A serine held between a proline and a cysteine sat near the middle of the site in this story. It belonged to a loop of a RING-type domain-containing protein from Bacteroidota, and the binder facing it was a helical miniprotein of 85 residues.

The target, possibly one domain of a longer protein: MLEIRPNCEHCNKDLPYNSEEAMICSFECTYCKECALELFENVCPSCSGNFIQRPIRPSFHLKKYPVSKERVFIPKNKNLTKQNTETYKNILPIKR

The starting binder: NERHRLKKELARYEMELDNLIIQSILVIIRLIREIIRNKKEGSKKARERVKELKIELRTVIRESIEDIRDQIIRVRETKIKIRNV

Computed backbone of the complex, before any changes:
């Protein structure tokens, strides 16, 4: 089941379940739109895959299927992250 | 349930470790190839580029070792959490 995580892993911005700013990769690493699309240029620093906007779970399901409370805050400010972005940013996700 | 959540986190951290190792190796190989190319050219500009590339290579190696070590610890800590649930 898709985990709805509470924050951007890079900048720690809150991303509640109904945020339109939450982006996820295929492994559900969670970033805000600014980090995912502007900083990382659509290259996930964890898996090198692309991002998609996180779907919104209807609120009437949240009682039985709650959001995650686990905050992951691991800023990606390393030179290797920049190299990963440069390697893949001009390669279509389907070709990576 | 907590055990399922932790197992999902473990799988992600293991994937991140795999990707970190792979990407580190690819970057290091690319930098070494660029150093060799510029040494063969031999111009004054190429010699300055070699100096810059050697600094970058040293930085990438150090940061990769640190990142790999940190990720190994995160994997280990998550395995311990799963055992204690």
């Amino acid at each position: 089941m898709l985990e709805i995580r509470p924050n951007c892993e890079h900048c720690n911005k809150d991303l509640p379940y109904n945020s339109e700013e939450a982006m996820i990769c295929s492994f559900e690493c969670t970033y805000c739109k600014e980090c995912a699309l502007e900083l990382f240029e659509n290259v996930c620093p964890s898996c090198s895959g692309n991002f998609i906007q996180r779907p919104i779970r209807p609120s009437f399901h949240l009682k039985k299927y709650p959001v995650s409370k686990e905050r992951v805050f691991i800023p990606k400010n390393k030179n290797l992250t920049k190299q990963n972005t440069e390697t893949y940013k001009n390669i279509l996700p389907i070709k990576r | 349930n907590e055990r399922h959540r932790l197992k999902k986190e473990l799988a992600r951290y293991e994937m991140e470790l795999d990707n970190l190792i792979i990407q580190s190796i690819l970057v290091i190989i690319r930098l070494i190839r660029e150093i060799i190319r510029n040494k063969k050219e031999g111009s004054k500009k190429a010699r300055e580029r070699v100096k810059e590339l050697k600094i970058e290579l040293r930085t990438v190696i150090r940061e990769s070792i640190e990142d790999i070590r940190d990720q190994i610890i995160r994997v280990r800590e998550t395995k311990i959490k799963i055992r204690n649930v």

The structures here were computed, and every effect on binding was a prediction drawn from how the modelled interface was rated, not a measurement.

In the starting model, the binder's first helix ran past that serine, Ser46. Toward one end it met a charged target patch that included Arg5, Glu9, Glu28 and Glu70, and toward the other it reached the target helix carrying Gln83. Each mutant was built on the best design so far and compared with it. All swaps were in the binder.

## Mutant 1: positions 16 and 67

Glu16→Asp with Asp67→Lys was predicted to be deleterious, and the starting design stayed. Glu16 had rested against target Ser46 and hydrogen-bonded to it, while Asp67 had no stable partner. The mutant could not be placed reliably on the target. Aspartate is one carbon shorter than glutamate and may have fitted the serine less well, though the charge reversal at 67 could also have mattered.

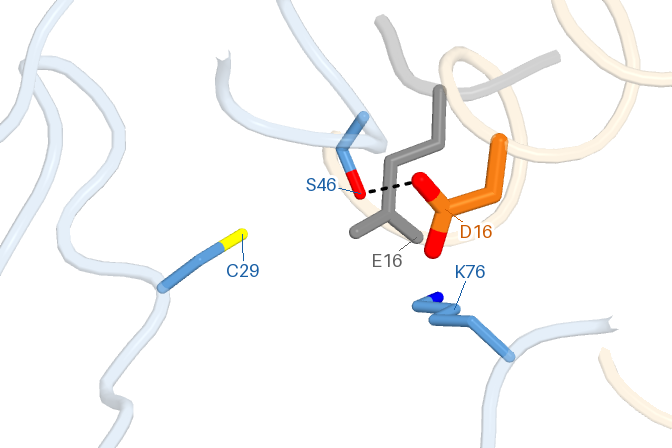
Glu16→Asp beside target Cys29, Ser46 and Lys76, with the old side chain in gray, the new one in orange and target residues in blue. Dashes in these pictures mark polar contacts in a single prediction; only those that persist from model to model count as bonds in the text.

## Mutant 2: positions 12, 19 and 20

Arg12→Lys, Asn19→Ser and Leu20→Phe together were predicted to be neutral and were not kept. Lysine did what arginine had done, forming a salt bridge with target Glu9 and lying against target Cys29. Ser19 retained the hydrogen bond to the backbone of target Ser46 but gave up asparagine's other contacts along that loop. Position 20 only grazed the target with either side chain.

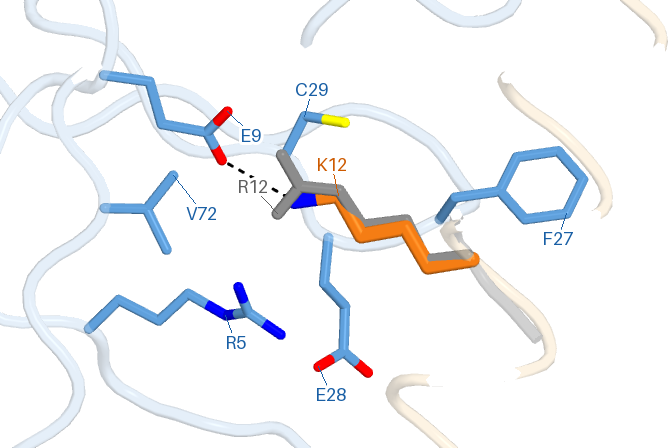
Arg12→Lys among target Arg5, Glu9, Phe27, Glu28, Cys29 and Val72.

## Mutant 3: positions 12 and 30

With Arg12→Tyr and Arg30→Asp, predicted affinity was lower, so both were dropped. No dependable pose emerged. Tyrosine lacks the charge that paired Arg12 with target Glu9, and a short aspartate would struggle to reproduce the hydrogen bond from Arg30 to target Gln83. Either loss might have been responsible.

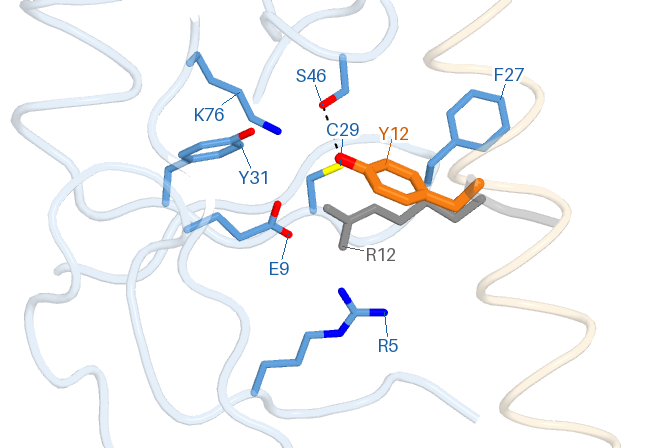
Arg12→Tyr with target Arg5, Glu9, Phe27, Cys29, Tyr31, Ser46 and Lys76.

## Mutant 4: positions 13 and 27

The mutant carrying Tyr13→Asp and Val27→Leu ranked about level with the start, which remained the best design so far. Position 13 made no lasting contact before or after. Valine at 27 had touched only target Gln83, whereas the longer leucine also reached target Asn79 and Leu80. Meanwhile, binder Asn19 lost its contacts with target Cys47 and Ser48, which may have offset the extra packing.

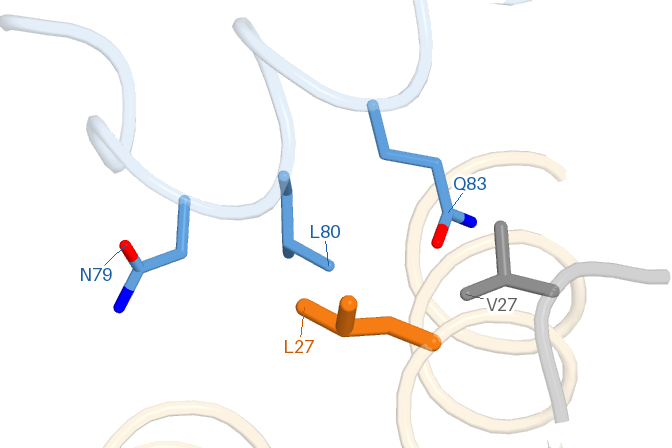
Val27→Leu next to target Asn79, Leu80 and Gln83.

## Mutant 5: positions 19 and 27

Asn19→Ser plus Val27→Leu was computed to be strongly favorable and became the best design so far. Leu27 again spread across target Asn79, Leu80 and Gln83, and Ser19 held the backbone of target Ser46. Between them, binder Gln23 left target Tyr88 and hydrogen-bonded to target Asn84 and the backbone of target Pro45.

Perhaps the smaller serine let the helix settle against the loop while leucine supported it a little farther along. Both swaps had already appeared in neutral mutants with other companions, so neither could take the credit alone.

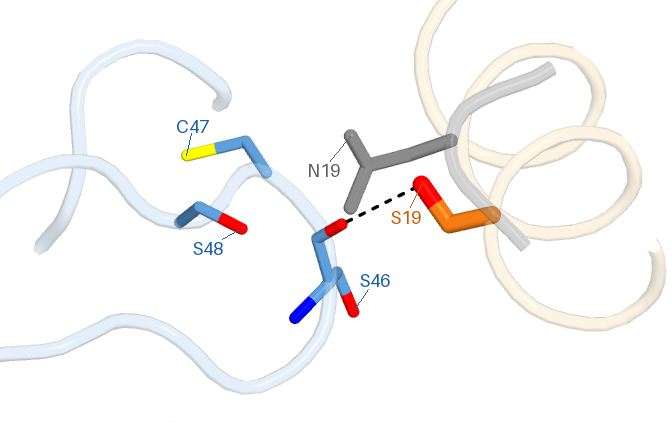
Asn19→Ser facing target Ser46, Cys47 and Ser48.

## Mutant 6: positions 8, 19 and 27

Lys8→Ala, Ser19→Asp and Leu27→Met ranked far lower and were discarded. The binding pose became uncertain, and there were several plausible causes. Alanine could not replace Lys8's salt bridge with target Glu28 or its hydrogen bond to the backbone of target Met1. Aspartate brought a charge to a spot that had faced target backbone, and flexible methionine may have packed less snugly than leucine.

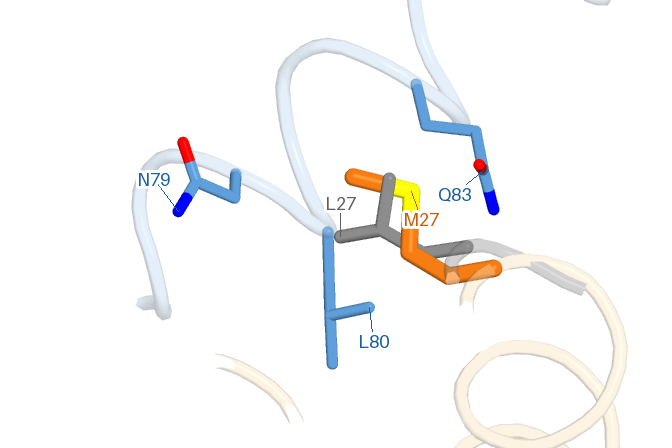
Leu27→Met against target Asn79, Leu80 and Gln83.

## Mutant 7: positions 8, 63 and 74

Combining Lys8→Phe, Glu63→Asp and Arg74→Gln was predicted to be strongly deleterious, and none was retained. Again there was no trustworthy pose to inspect. Phenylalanine offered target Glu28 a nonpolar ring in place of a positive charge. On the binder's second helix, the other swaps shortened side chains that had reached the target: Glu63 had hydrogen-bonded to Asn77, and Arg74 had leaned on Ile74.

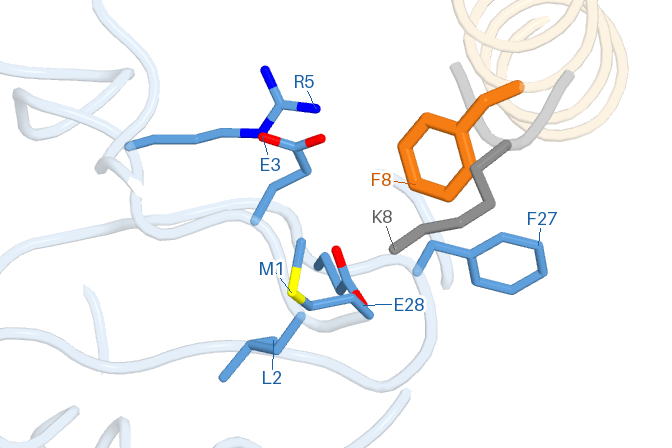
Lys8→Phe near target Met1, Leu2, Glu3, Arg5, Phe27 and Glu28.

## Mutant 8: positions 15 and 27

Predicted affinity was much lower for Met15→Tyr with Leu27→Met, leaving the best design so far unchanged. Met15 had nestled among target Phe27, Ser46 and Cys47, where a bendable, nonpolar chain could follow the surface. A rigid tyrosine ring may have been too bulky. However, the mutant had no clear pose and shared Leu27→Met with mutant 6, so the cause stayed open.

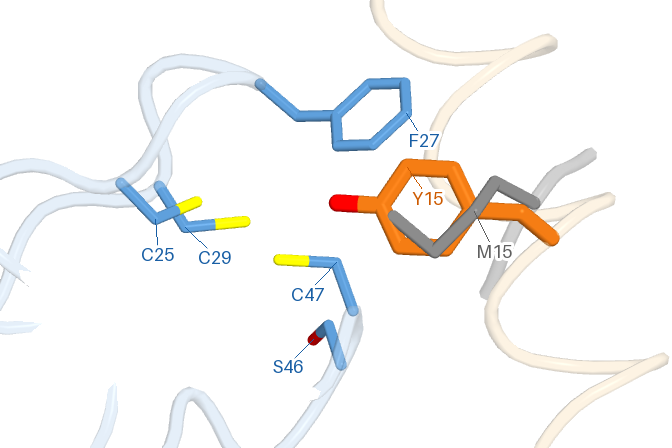
Met15→Tyr with target Cys25, Phe27, Cys29, Ser46 and Cys47.

## Mutant 9: positions 23 and 26

Gln23→Arg and Leu26→Val were predicted to be neutral as a pair and were not adopted. Arginine preserved glutamine's links to target Pro45, Gln83 and Asn84, and added hydrogen bonds to target Ser48 and the backbone of target Ser46. Position 26 just brushed target Gln83 either way. The new bonds brought no net gain, possibly because they only replaced bonds to water.

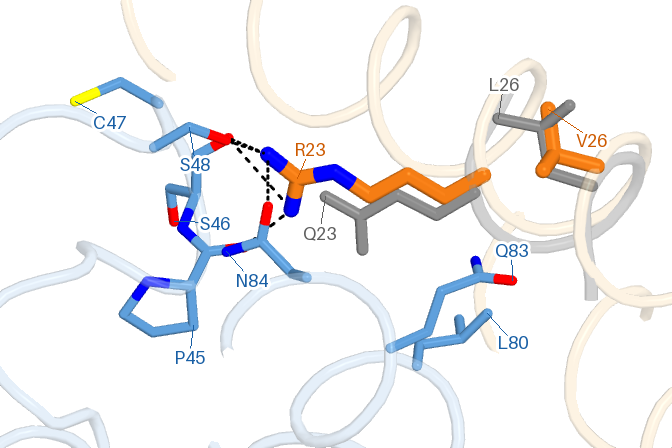
Gln23→Arg and Leu26→Val with target Pro45, Ser46, Cys47, Ser48, Leu80, Gln83 and Asn84.

## Mutant 10: positions 5, 12 and 56

The set Arg5→Leu, Arg12→Met and Glu56→Ser was computed to be highly unfavorable and was set aside. Binder Arg5 had formed a salt bridge with target Glu70, and binder Arg12 with target Glu9, while Glu56 had been peripheral. The mutant found no convincing placement. Putting nonpolar side chains opposite those acidic partners was the likeliest explanation.

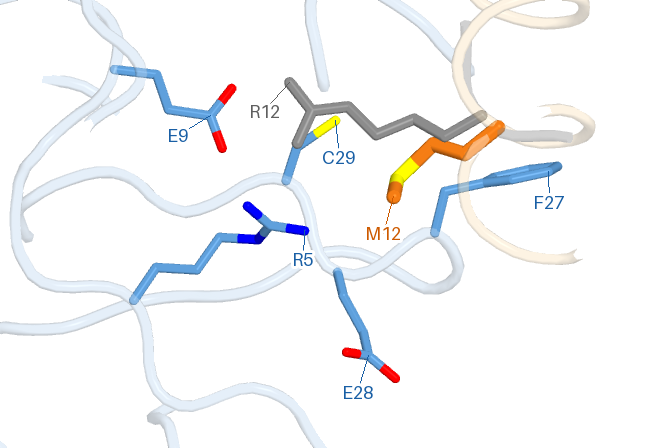
Arg12→Met, laid onto the earlier design's pose, with target Arg5, Glu9, Phe27, Glu28 and Cys29.

## Mutant 11: positions 9 and 12

Glu9→Lys with Arg12→Lys was predicted to be beneficial, making this the best design so far. Binder Glu9 had paired with target Arg5 but also sat near the like charge of target Glu70. Lysine gave up that pairing and turned the repulsion into a salt bridge with Glu70. Lys12 kept the bridge to target Glu9 and, unlike arginine, stayed clear of positively charged target Lys76. Both swaps plausibly improved the match of charges.

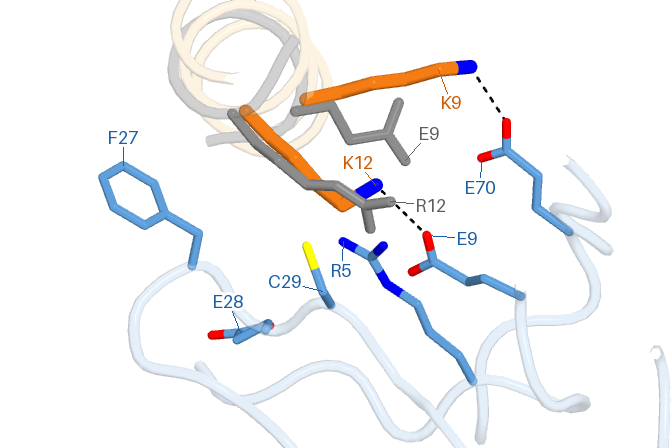
Arg12→Lys and Glu9→Lys among target Arg5, Glu9, Phe27, Glu28, Cys29 and Glu70.

## Mutant 12: positions 12, 19 and 70

Lys12→Arg, Ser19→Asn and Asp70→Glu ranked much lower and were not carried forward. Arg12 once more approached the like charge of target Lys76. Asn19 still bonded to the backbone of target Ser46, but binder Gln23 lost its hold on the backbone of target Pro45. Binder position 70 had no regular partner in either form. These shifts suggested an advantage for the smaller residues at 12 and 19, without separating them.

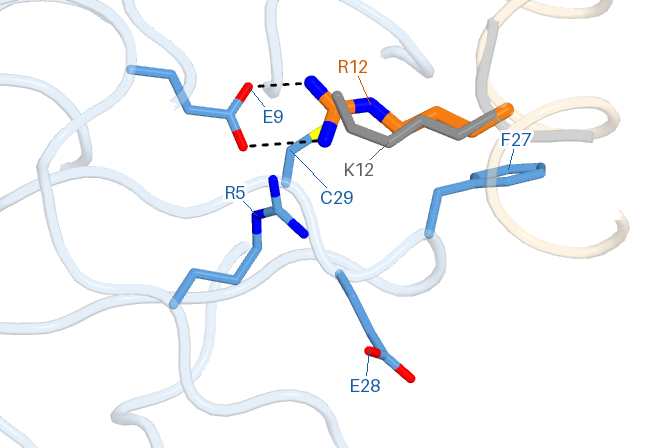
Lys12→Arg beside target Arg5, Glu9, Phe27, Glu28 and Cys29.

## Mutant 13: positions 16, 63 and 67

For Glu16→Tyr, Glu63→Asp and Asp67→Glu, predicted affinity was far lower, and the swaps were dropped. Glu16 had combined a hydrogen bond to target Ser46 with a salt bridge to target Lys76. Tyrosine lay against both residues but made neither bond. The shorter Asp63 lost the hydrogen bond to target Asn77, and new packing there by Glu67 apparently did not compensate.

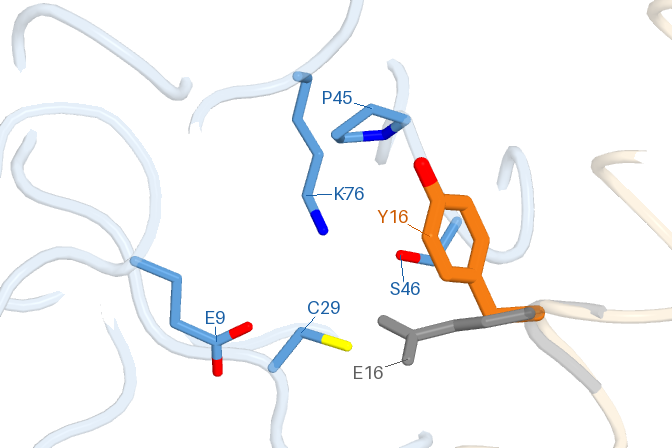
Glu16→Tyr with target Glu9, Cys29, Pro45, Ser46 and Lys76.

## Mutant 14: positions 12 and 24

Lys12→Leu and Ser24→Ile were computed to be very unfavorable together, so neither stayed. Leu12 found target Phe27 but abandoned the salt bridge to target Glu9 and the contact with target Cys29. Ile24 made no consistent contact, and binder Gln23 shifted from target Pro45 and Asn84 toward target Leu80 and Gln83. As with tyrosine and methionine before, an uncharged residue at 12 seemed a poor trade.

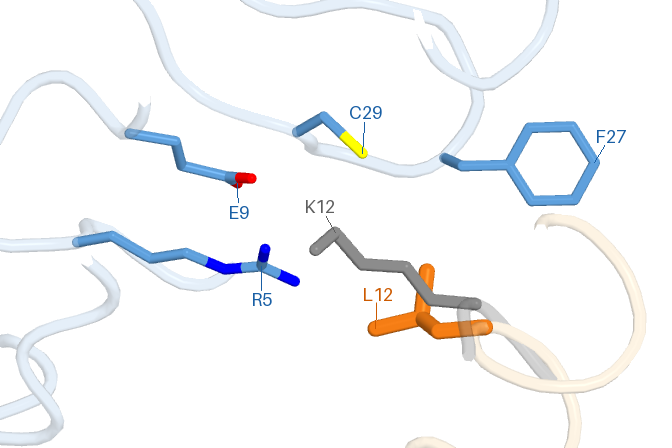
Lys12→Leu near target Arg5, Glu9, Phe27 and Cys29.

## Mutant 15: positions 4, 56 and 67

With His4→Phe, Glu56→Met and Asp67→Leu, the binder ranked higher and became the best design so far. Asp67 had only skimmed target Asn77, whereas leucine packed against it. Positions 4 and 56 had no persistent target contact before or after, so contacts could not explain any part they played. Leu67 was the visible change at the interface, but it was never tested alone.

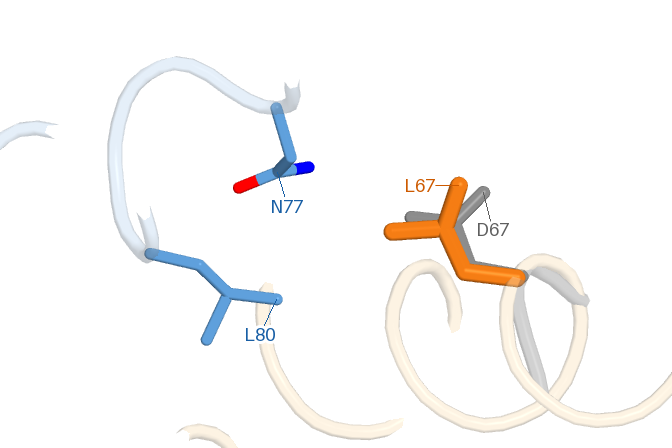
Asp67→Leu next to target Asn77 and Leu80.

## Mutant 16: positions 16, 27 and 67

Glu16→Asp, Leu27→Ile and Leu67→Tyr were predicted to be highly deleterious and were left behind. Asp16 kept the hydrogen bond to target Ser46 but lost the packing there and the salt bridge with target Lys76, while remaining near the like charge of target Glu9. Isoleucine, which branches closer to the backbone, exchanged target Asn79 for Asn84. Tyr67 still lay on target Asn77. Lost reach at 16 was a likely contributor, echoing mutant 1.

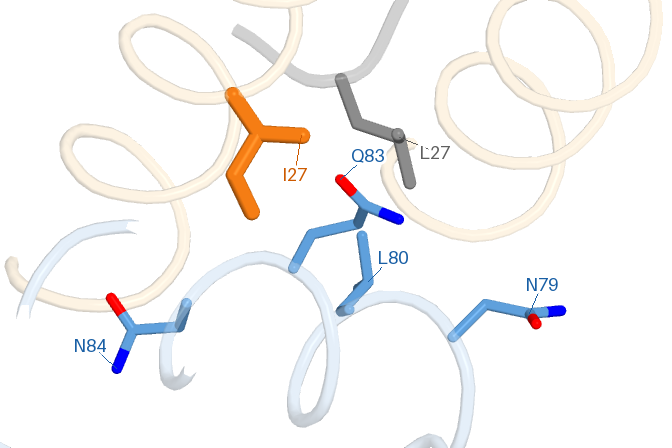
Leu27→Ile against target Asn79, Leu80, Gln83 and Asn84.

## Mutant 17: positions 26 and 63

Leu26→His with Glu63→Thr ranked lower and was not kept. Histidine, like leucine, made only glancing contact with target Gln83. Threonine lost the hydrogen bond that Glu63 had made to target Asn77, as aspartate had in mutant 13, which suggested that this position needed glutamate's length.

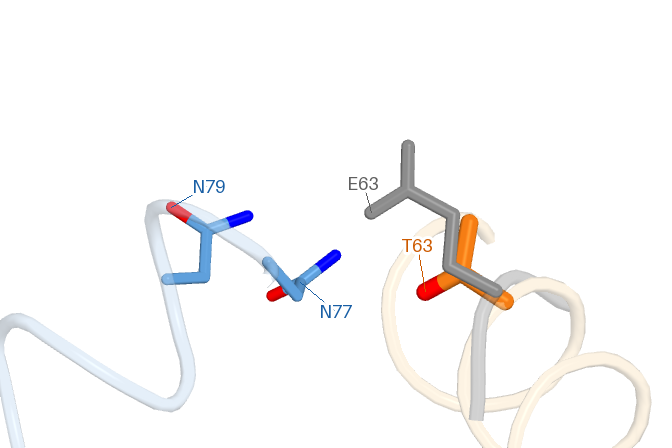
Glu63→Thr with target Asn77 and Asn79.

## What the predictions favored

Mutant 15 was the best design overall, with a confidently modelled interface and far higher predicted affinity than the start. It carried His4→Phe, Glu9→Lys, Arg12→Lys, Asn19→Ser, Val27→Leu, Glu56→Met and Asp67→Leu.

The final binder: NERFRLKKKLAKYEMELDSLIIQSILLIIRLIREIIRNKKEGSKKARERVKELKIMLRTVIRESIELIRDQIIRVRETKIKIRNV

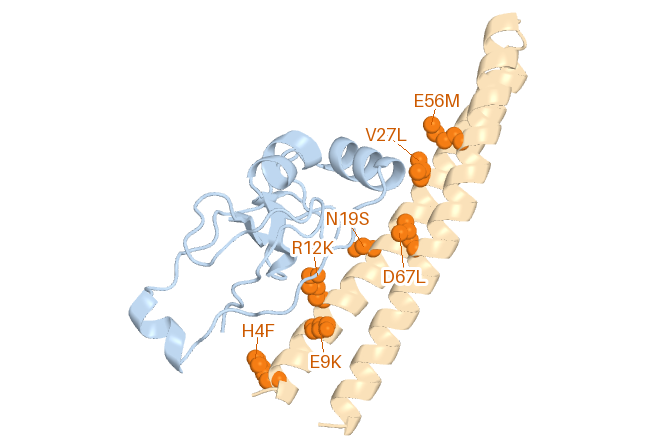
The whole final complex, with the target in pale blue, the binder in pale orange and side chains that differ from the start as orange spheres.

Because swaps always came in groups, the preferences at single positions were inferences. At the charged end of the site, the predictions favored positive binder residues: Arg5 and Lys9 for target Glu70, Lys8 for target Glu28, and Lys12 for target Glu9.

In the middle, they favored flexible, nonpolar Met15 against target Phe27 and Cys47, a full-length Glu16 reaching target Ser46 and Lys76, and a small Ser19 bonding to the loop's backbone. Position 23 suited a long hydrogen-bonding side chain, glutamine or arginine, spanning target Pro45 and Asn84. Farther along, Leu27 covered target Asn79, Leu80 and Gln83, while Glu63 and Leu67 on the second helix met target Asn77.

The changes to avoid, by these predictions, were removing the positive charge at binder positions 5, 8 or 12, placing an aromatic ring at 15 or 16, shortening the glutamates at 16 or 63, and exchanging Leu27 for methionine or isoleucine.